Reshaping a nanobody against ribosomal protein bS6

An arginine rose from a strand of the target, a positive charge among leucine, methionine and tyrosine side chains. That target was bS6, a protein of the small ribosomal subunit, from Cyanobacteriota, and the binder was a nanobody of 123 residues. All structures and outcomes here were predicted by a model rather than measured, and real binding may differ.

Target sequence: MSNNYEMMYILRPDLSEEQVQEVSSKYKTMLQDSGASDLQVQVRGKRHLAYPIQNFNDGIYIQVNYKADGSQIKAVERDMRLGEMVIRYLTMKLDAEPIALEADAPPSEPAAPGA

Starting nanobody: DVQLVESGGGLVQPGGSLRLSCVASGFTFSDYAMGWVRQAPGKGLEWVSDISIGDGTQYADSVKGRFAISRDNAKNTLYLQMNRLKPEDTAVYYCARHSSLLEWFAGRYNLIAGQGTQVTVSS

Predicted starting complex, target first:
Amino acid sequence: MSNNYEMMYILRPDLSEEQVQEVSSKYKTMLQDSGASDLQVQVRGKRHLAYPIQNFNDGIYIQVNYKADGSQIKAVERDMRLGEMVIRYLTMKLDAEPIALEADAPPSEPAAPGA
Amino acid sequence: DVQLVESGGGLVQPGGSLRLSCVASGFTFSDYAMGWVRQAPGKGLEWVSDISIGDGTQYADSVKGRFAISRDNAKNTLYLQMNRLKPEDTAVYYCARHSSLLEWFAGRYNLIAGQGTQVTVSS
């Protein structure tokens, strides 16, 4: 039985657009290769952090929604933890709670590289 | 109904330790990322730590290396081990279930229904 997941991760703010694309494509591919489907990747843009993380005051927010059995979550999060590009990440299972989208997201909604 | 009950706070001297507990009910605990936030007197809510459903942990810079978040899914309990406490750690501590990661990262912490647990670090 497949479940719906939401993953959000924050990248270092000093990455180039190309580096952001490379990192987001890497994790999309890792999820796909592990059996995730219905992937939707949203680049939410650079945002000021409420608190510094690793001495950064800003970060680039990436949201991934996907369907999977959940077996892949540990491996993906381990890669994020061991790498140097991701400064914060979380995954949660979606159920009755809809995603609250903020209207002030800097990147355009039509920019969906995984489409 | 979703309930989160914090406990384990108290008065402690600088350098001391406390272990906070948060007992959850009304939802499938293991399906949710959980976290701790705190509120110092006269201040807003400050993120402290998260634990993902993959058991990945994250910490605010101000507590990294001193605090440890953990969970026991069989007991529906979230923990925060706090070591080497400092006066600036004085706050009411709340546990939280993440309902929206965007809201959580923006500092909107839903589902904190209890009173929290007071931690006071004073010499």
């Amino acid at each position: 039985m497949s479940n719906n997941y939401e993953m959000m991760y924050i990248l270092r703010p000093d990455l180039s657009e190309e580096q952001v694309q490379e990192v987001s494509s890497k994790y999309k591919t890792m999820l796909q290769d592990s059996g995730a489907s219905d992937l939707q990747v949203q680049v939410r843009g650079k945002r000021h952090l409420a608190y510094p993380i690793q001495n950064f005051n800003d970060g680039i927010y990436i949201q991934v929604n996907y369907k999977a059995d959940g077996s892949q979550i540990k491996a993906v999060e381990r890669d994020m933890r061991l790498g140097e590009m991701v400064i914060r990440y979380l995954t949660m299972k979606l159920d009755a709670e809809p995603i609250a989208l903020e209207a002030d997201a800097p990147p355009s909604e039509p920019a969906a590289p995984g489409a | 109904d979703v309930q989160l009950v914090e406990s384990g706070g108290g008065l402690v001297q600088p350098g001391g330790s406390l272990r906070l507990s948060c007992v959850a009910s009304g939802f499938t605990f293991s399906d949710y990322a959980m976290g701790w936030v705190r509120q110092a007197p006269g201040k807003g809510l400050e993120w402290v730590s998260d634990i993902s459903i993959g058991d990945g942990t994250q910490y605010a810079d101000s507590v990294k290396g001193r605090f440890a978040i953990s969970r026991d899914n069989a007991k529906n309990t979230l923990y925060l081990q706090m070591n080497r406490l400092k006066p600036e750690d004085t706050a009411v501590y709340y546990c939280a279930r993440h309902s929206s990661l965007l809201e959580w990262f923006a500092g909107r912490y839903n589902l904190i229904a209890g009173q929290g647990t007071q931690v006071t670090v004073s010499s």

Numbering ran sequentially along each chain, without an antibody scheme. At the start, the binder's Asp50 formed a salt bridge with that arginine, target Arg88, while its third loop, CDR3, covered target Met8 and Leu90. Each variant was made from the best design so far, called the parent.

With L102F and Y109I in CDR3, the target was predicted to be engaged about as well as by the parent. Phe102 kept the leucine's contacts with target Met8 and Arg44 and reached Arg47 and Tyr61, while Ile109 gave up a faint touch on target Tyr51. The wider reach brought no net gain, and the parent stayed.

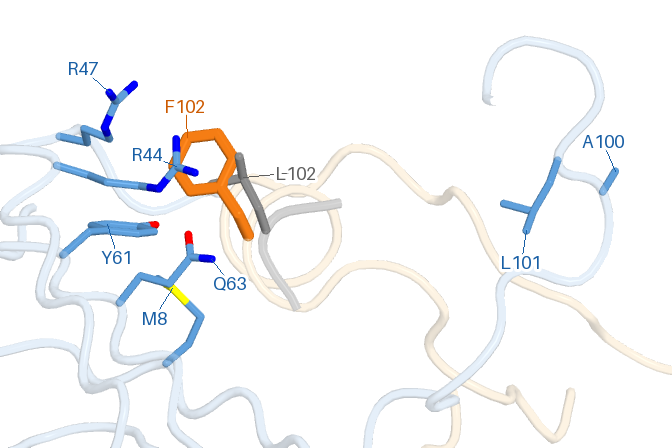
L102F near target Met8, Arg44, Arg47 and Tyr61, with the old side chain gray, the new one orange and target residues blue. Here and below, any dashes link polar atoms that lie close in one sampled model; the text follows the consensus of the predictions, so the two can differ.

Carrying F29I in CDR1 along with L102F, the binder was expected to bind much as before. Position 29 made no lasting target contact with either side chain, and Phe102 again spread onto target Arg47 and Tyr61. Neither replacement was kept.

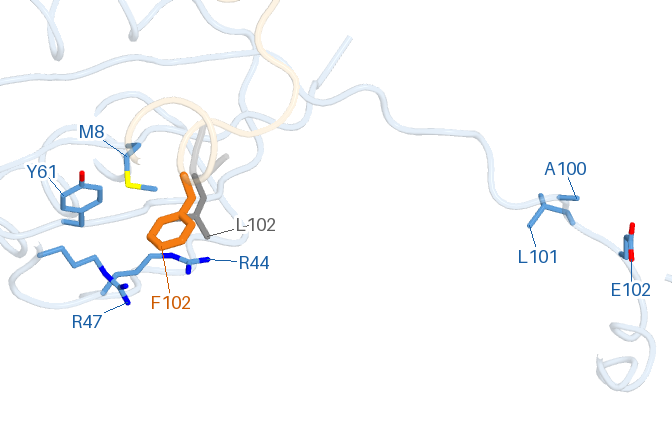
L102F beside target Met8, Arg44, Arg47 and Tyr61.

Relative to the parent, I53F in CDR2 with E103I in CDR3 seemed to disfavor complex formation in the model. The binder's Ile53 had nestled among target Tyr5, Ile73, Thr91 and Met92. Phe53 traded packing on Thr91 and Met92 for Lys93 and gained a backbone hydrogen bond to Thr91, while Ile103 picked up target Glu102. The ring may have been too bulky, though the paired change left the cause open.

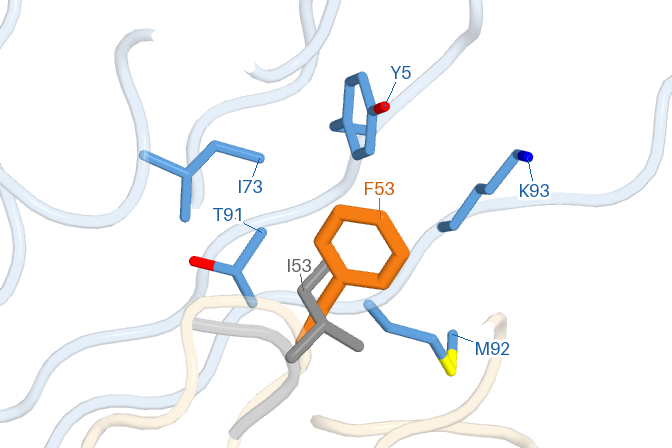
I53F among target Tyr5, Ile73, Thr91, Met92 and Lys93.

With D50N at the base of CDR2 and Y109F in place, predicted engagement was far worse than the parent's. The model could not place this binder with confidence, so there were no new contacts to read. Asparagine resembles aspartate in shape but lacks its charge, which made loss of the salt bridge to target Arg88 a plausible cause, without excluding Y109F.

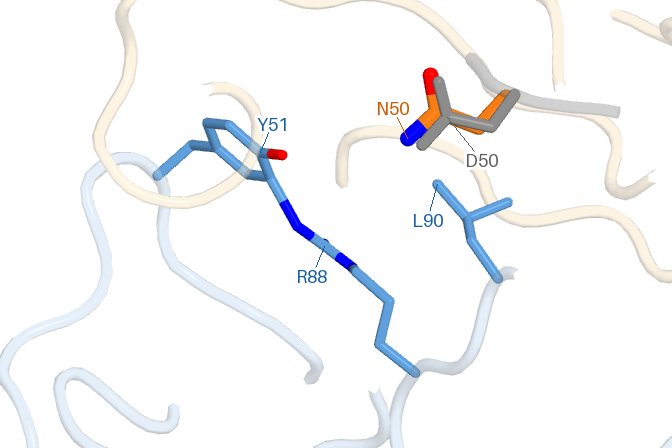
D50N with target Tyr51, Arg88 and Leu90.

Bearing Y32K in CDR1 and L101M in CDR3, the binder was predicted to bind as before. Tyr32 had hydrogen bonded to target Asp95, whereas Lys32 formed a salt bridge with it and bonded to the backbone of target Lys93. Met101 held the leucine's place on target Met8, Leu90 and Met92, exchanging Glu6 for Thr91. Both chemistries appeared compatible with the site, but the parent was retained.

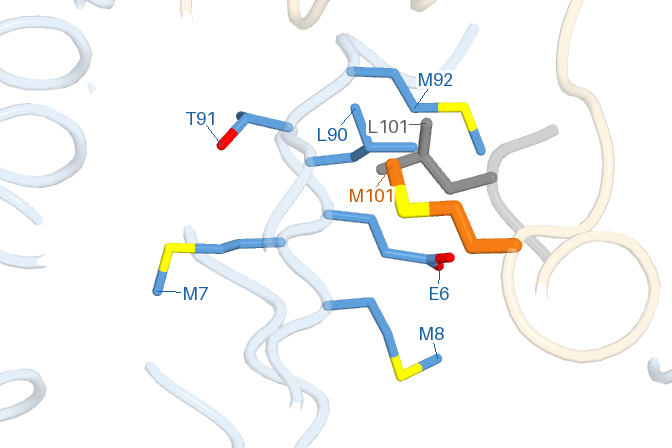
L101M against target Glu6, Met8, Leu90, Thr91 and Met92.

Compared with the parent, D50Y alone was predicted to disfavor complex formation strongly. Again no reliable arrangement of the complex emerged, and this time only position 50 had changed. Both replacements tried there suggested that a small, negative side chain was needed to meet target Arg88 while fitting against Leu90.

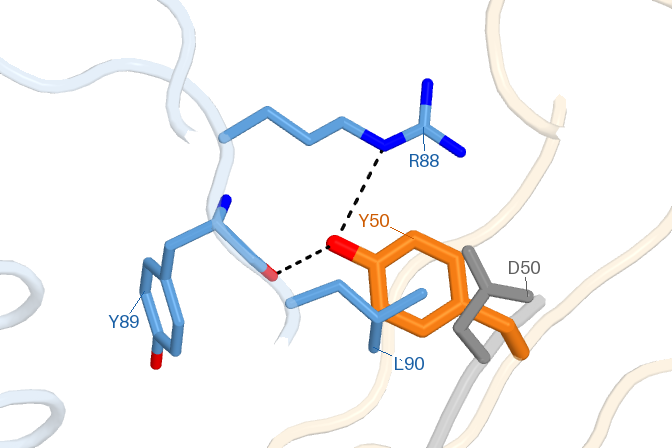
D50Y with target Arg88, Tyr89 and Leu90.

With S52T and G54D in CDR2, modelled engagement fell below the parent's. Thr52 preserved the serine's hydrogen bonds to target Glu77 and the Thr91 backbone, but leaned on Glu77 instead of Leu90. Gly54 had only grazed the target's helix, whereas Asp54 pressed on Ile73 and Lys74 and bonded to the Lys74 backbone. A new negative charge near target Glu77 may have offset those contacts.

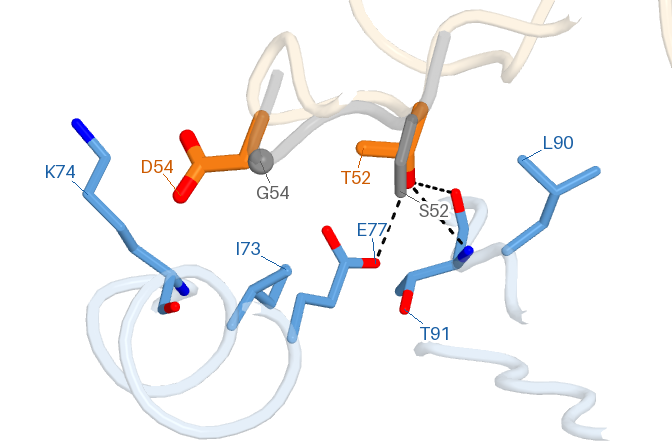
S52T and G54D near target Ile73, Lys74, Glu77, Leu90 and Thr91.

Given I53L in CDR2 and L111A near the end of CDR3, the binder was expected to bind more readily, and this variant became the parent. Leu53 stayed on target Tyr5, Thr91 and Met92, exchanged Ile73 for Lys93 and added a backbone hydrogen bond with Thr91. The backbone of binder Gly54 also bonded to target Glu77. Position 111 had no persistent target contact in either form, but an indirect contribution remained possible.

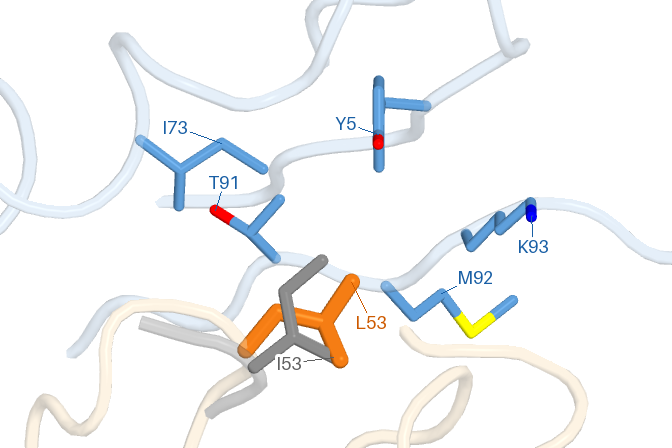
I53L among target Tyr5, Ile73, Thr91, Met92 and Lys93.

Relative to this parent, H98M at the start of CDR3 seemed to favor complex formation in the model, and it was carried forward. Both side chains rested on target Leu90, but flexible, nonpolar methionine was probably a better partner for a leucine than the polar histidine ring. Elsewhere, binder Gln58 gained a hydrogen bond to the backbone of target Tyr89, while some framework contacts with target Tyr51 and Ile53 lapsed.

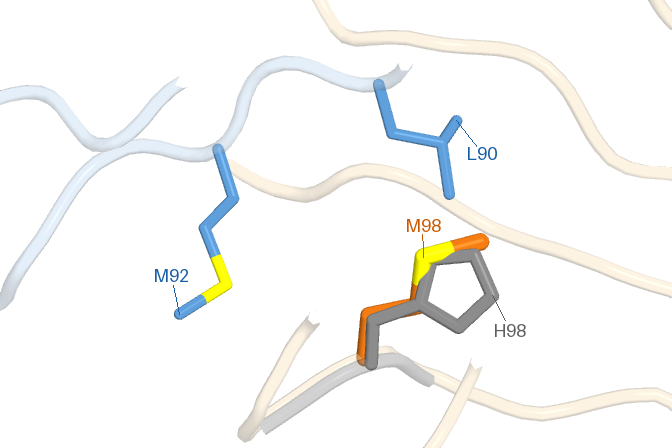
H98M beside target Leu90 and Met92.

With L53I and Q58N in place, the target was predicted to be engaged better, and the variant became the parent. The binder shifted, and its restored Ile53 regained target Ile73 while keeping the backbone bond to Thr91. The shorter Asn58, at the far end of CDR2, retained target Arg88 and the bond to the Tyr89 backbone but no longer packed against Tyr89. Bonds from the binder's backbone to target Lys93 and Tyr51 returned, while that from Gly54 to target Glu77 was lost. Neither replacement could be credited alone.

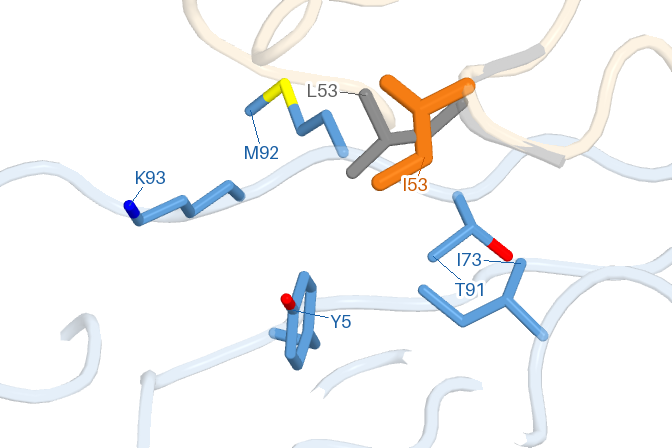
L53I among target Tyr5, Ile73, Thr91, Met92 and Lys93.

Carrying T57V in CDR2 and M98H, the binder was expected to bind less readily. Position 57 only brushed target Tyr89 with either side chain. Met98 had sat firmly against target Leu90, whereas His98 made just glancing contact with Leu90 and Met92. This agreed with the earlier preference for methionine, and the parent stood.

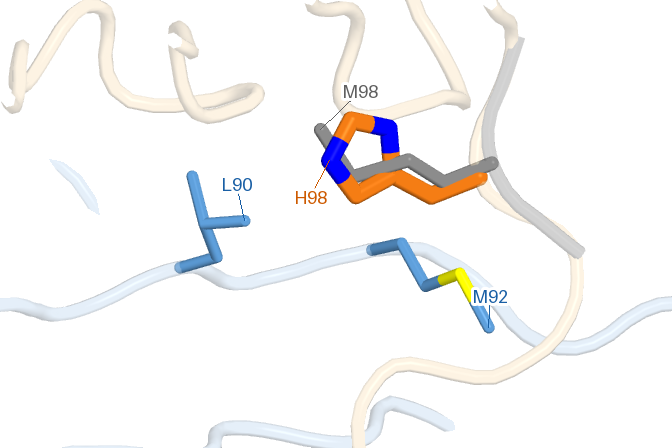
M98H beside target Leu90 and Met92.

Against the parent, W104M in CDR3 was computed to disfavor complex formation by a wide margin. Trp104 had merely skimmed target Arg88 and Leu90, and Met104 skimmed only Arg88, so direct contacts explained little. However, binder Met98 lost its hold on target Leu90. The large tryptophan ring may have braced the loop and positioned its neighbors, a role that a residue can play while hardly meeting the target.

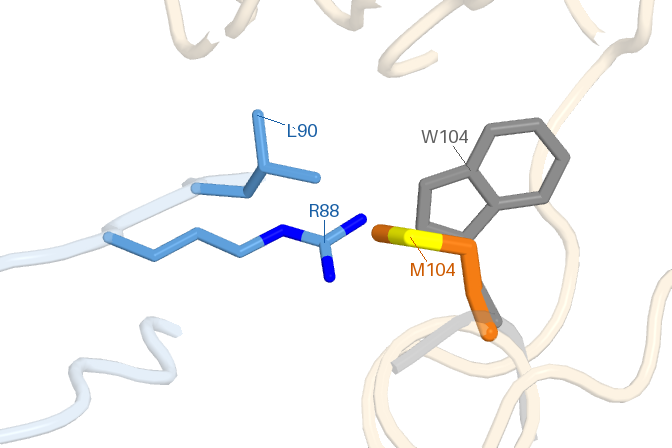
W104M near target Arg88 and Leu90.

With N58I in place, predicted engagement was worse than the parent's. Ile58 lay against target Arg88 and Tyr89, but its hydrocarbon side chain could not make the asparagine's hydrogen bond to the Tyr89 backbone. Binder Leu101 also lost target Met7. The added packing apparently did not repay the lost polar contact.

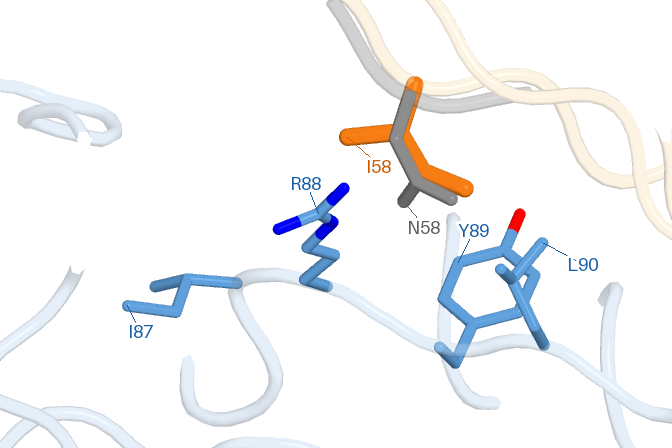
N58I along target Ile87, Arg88, Tyr89 and Leu90.

Given I53N and L101I, the binder was predicted to bind far less readily. Asn53 kept the backbone bond with target Thr91 and added one to the Lys93 backbone, but surrendered all the isoleucine's packing. Ile101 exchanged target Met7 for Thr91, and framework contacts with target Tyr51 fell away. A polar amide in a largely nonpolar pocket seemed the likelier cause, although the two were not tested apart.

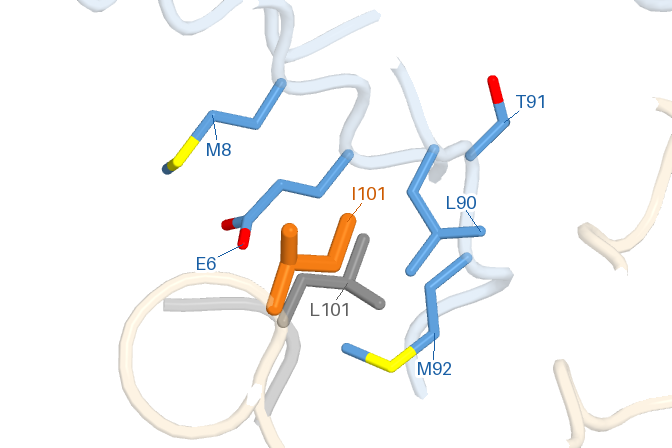
L101I near target Glu6, Met8, Leu90, Thr91 and Met92, with the old binder laid onto the new pose.

Relative to the parent, F105Y with G107S in CDR3 seemed to leave modelled complex formation unaffected. Tyr105 kept the phenylalanine's seat on target Met8, Ile10, Tyr61, Arg88 and Leu90, lost Tyr89, and hydrogen bonded to the backbones of Met8 and Leu90. Ser107 grazed target Ala50, as the glycine had, and also Tyr51. The new bonds may only have covered the cost of taking a hydroxyl out of water, and the parent stayed.

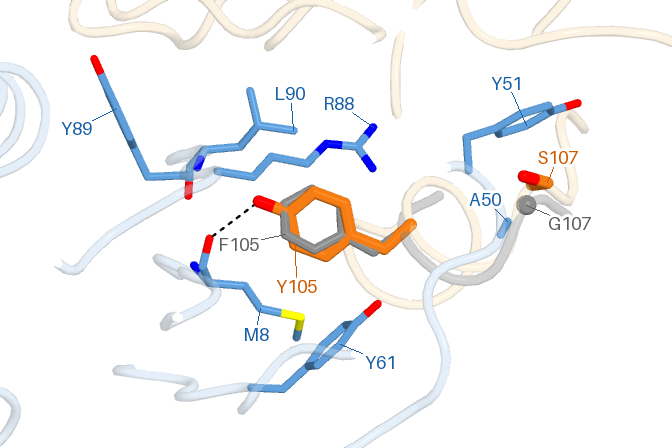
F105Y and G107S with target Met8, Ala50, Tyr51, Tyr61, Arg88 and Leu90.

With N58Q and the CDR3 replacement S100N, the target was expected to be engaged far worse. Gln58 kept the bond to the backbone of target Tyr89 and added packing there, while position 100 stayed at the fringe of target Met92. Farther off, binder Ile53 lost its backbone bond with target Thr91, and binder Asp61 let go of target Ile53 and Asn55. Either longer side chain may have unsettled the fit.

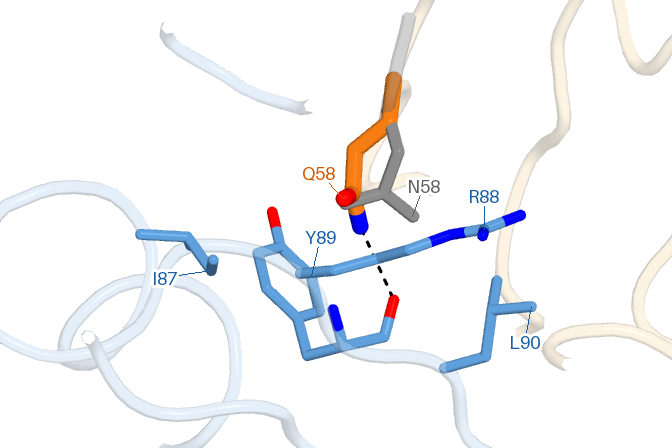
N58Q along target Ile87, Arg88, Tyr89 and Leu90.

Bearing G56S alone in CDR2, the binder was predicted to bind much less readily. Gly56 had bonded to target Glu77 through its backbone. Ser56 also bonded to Glu77 and pressed against it and Tyr89, but the binder shifted, losing the salt bridge from its Asp55 to target Lys74 and framework contacts with target Tyr51. The loop probably needed the small size or backbone freedom of glycine.

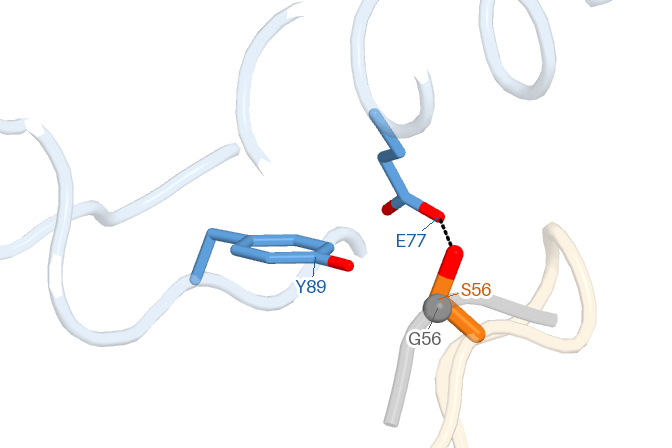
G56S beside target Glu77 and Tyr89.

Compared with the parent, S52D with I53L was computed to disfavor complex formation sharply. Ser52 had hydrogen bonded to target Glu77, whereas Asp52 put a negative charge close to that acid. Leu53 lost target Ile73 and Thr91 while reaching Lys93, and binder Asp31 lost its backbone bond and packing with Lys93. Since Leu53 had appeared in an earlier improvement, charge repulsion was the more plausible cause.

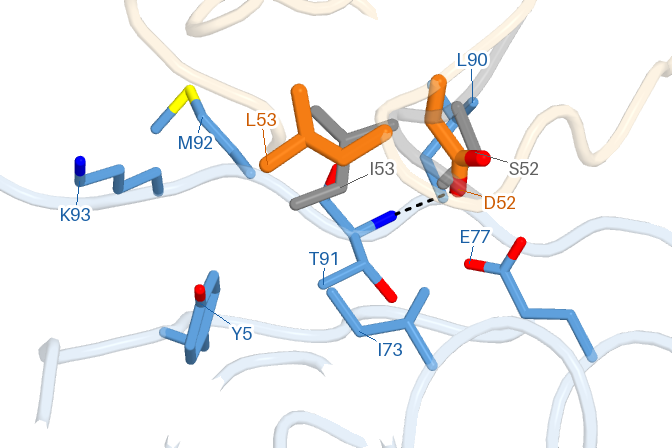
I53L and S52D among target Tyr5, Ile73, Glu77, Thr91, Met92 and Lys93.

With N58Q and L102F in place, predicted engagement was worse than the parent's. Phe102 once more extended to target Arg47 and Tyr61, while Gln58 lay on target Arg88 and Tyr89 without the asparagine's hydrogen bond. The earlier variants containing L102F had been neutral, so suspicion fell on the longer amide at position 58.

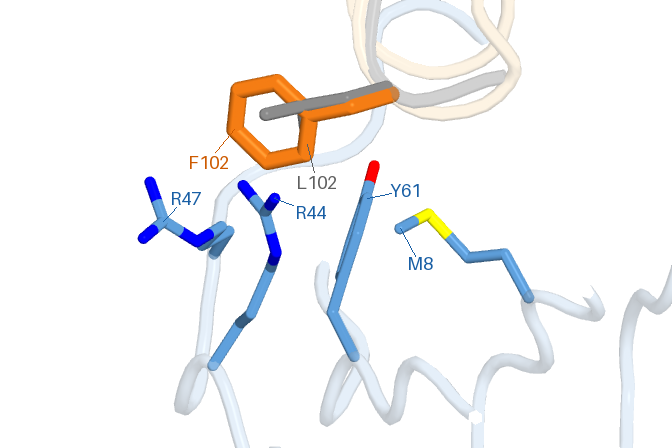
L102F beside target Met8, Arg44, Arg47 and Tyr61.

The best design overall was the parent produced by L53I and Q58N. It differed from the start by Q58N, H98M and L111A, position 53 having returned to isoleucine. It was predicted to bind far better than the starting nanobody, with a confidently modelled interface.

Final nanobody: DVQLVESGGGLVQPGGSLRLSCVASGFTFSDYAMGWVRQAPGKGLEWVSDISIGDGTNYADSVKGRFAISRDNAKNTLYLQMNRLKPEDTAVYYCARMSSLLEWFAGRYNAIAGQGTQVTVSS

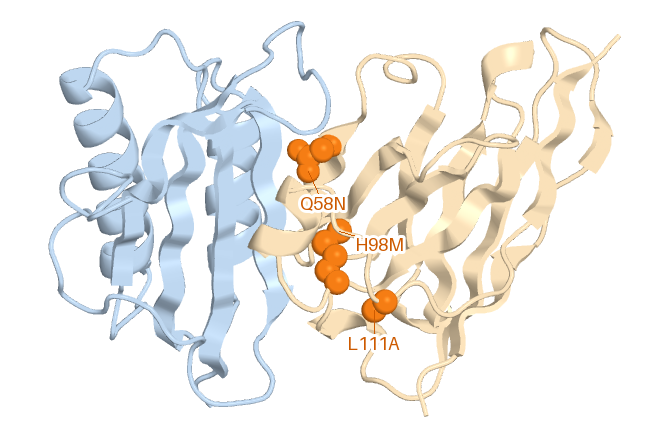
The whole final complex, with the target pale blue, the binder pale orange and the side chains that differ from the start as orange spheres.

The predictions favored a binder that laid nonpolar side chains across the target's strands and met the surrounding polar groups precisely. The nonpolar cover came from Met98 on target Leu90, Leu101 and Leu102 around target Met8, and an aromatic ring at 105, with Trp104 probably acting as a support. Position 53 suited isoleucine or leucine, in the pocket by target Tyr5 and Met92. The preferred polar partners were Asp50 for target Arg88, Ser52 and Gly56 for target Glu77, and Asn58 for the backbone of target Tyr89. Binder Asp31, Trp47, Asp55 and Asp61 also made contacts but were never varied.

The predictions argued against removing the charge at 50, placing an acid near target Glu77, adding a side chain at 56 or shrinking the tryptophan at 104. They also disfavored isoleucine at 58 and, less certainly, glutamine there or an aromatic or polar residue at 53. Variants with extra contacts at 32, 102 or 105 were tolerated but brought no predicted gain.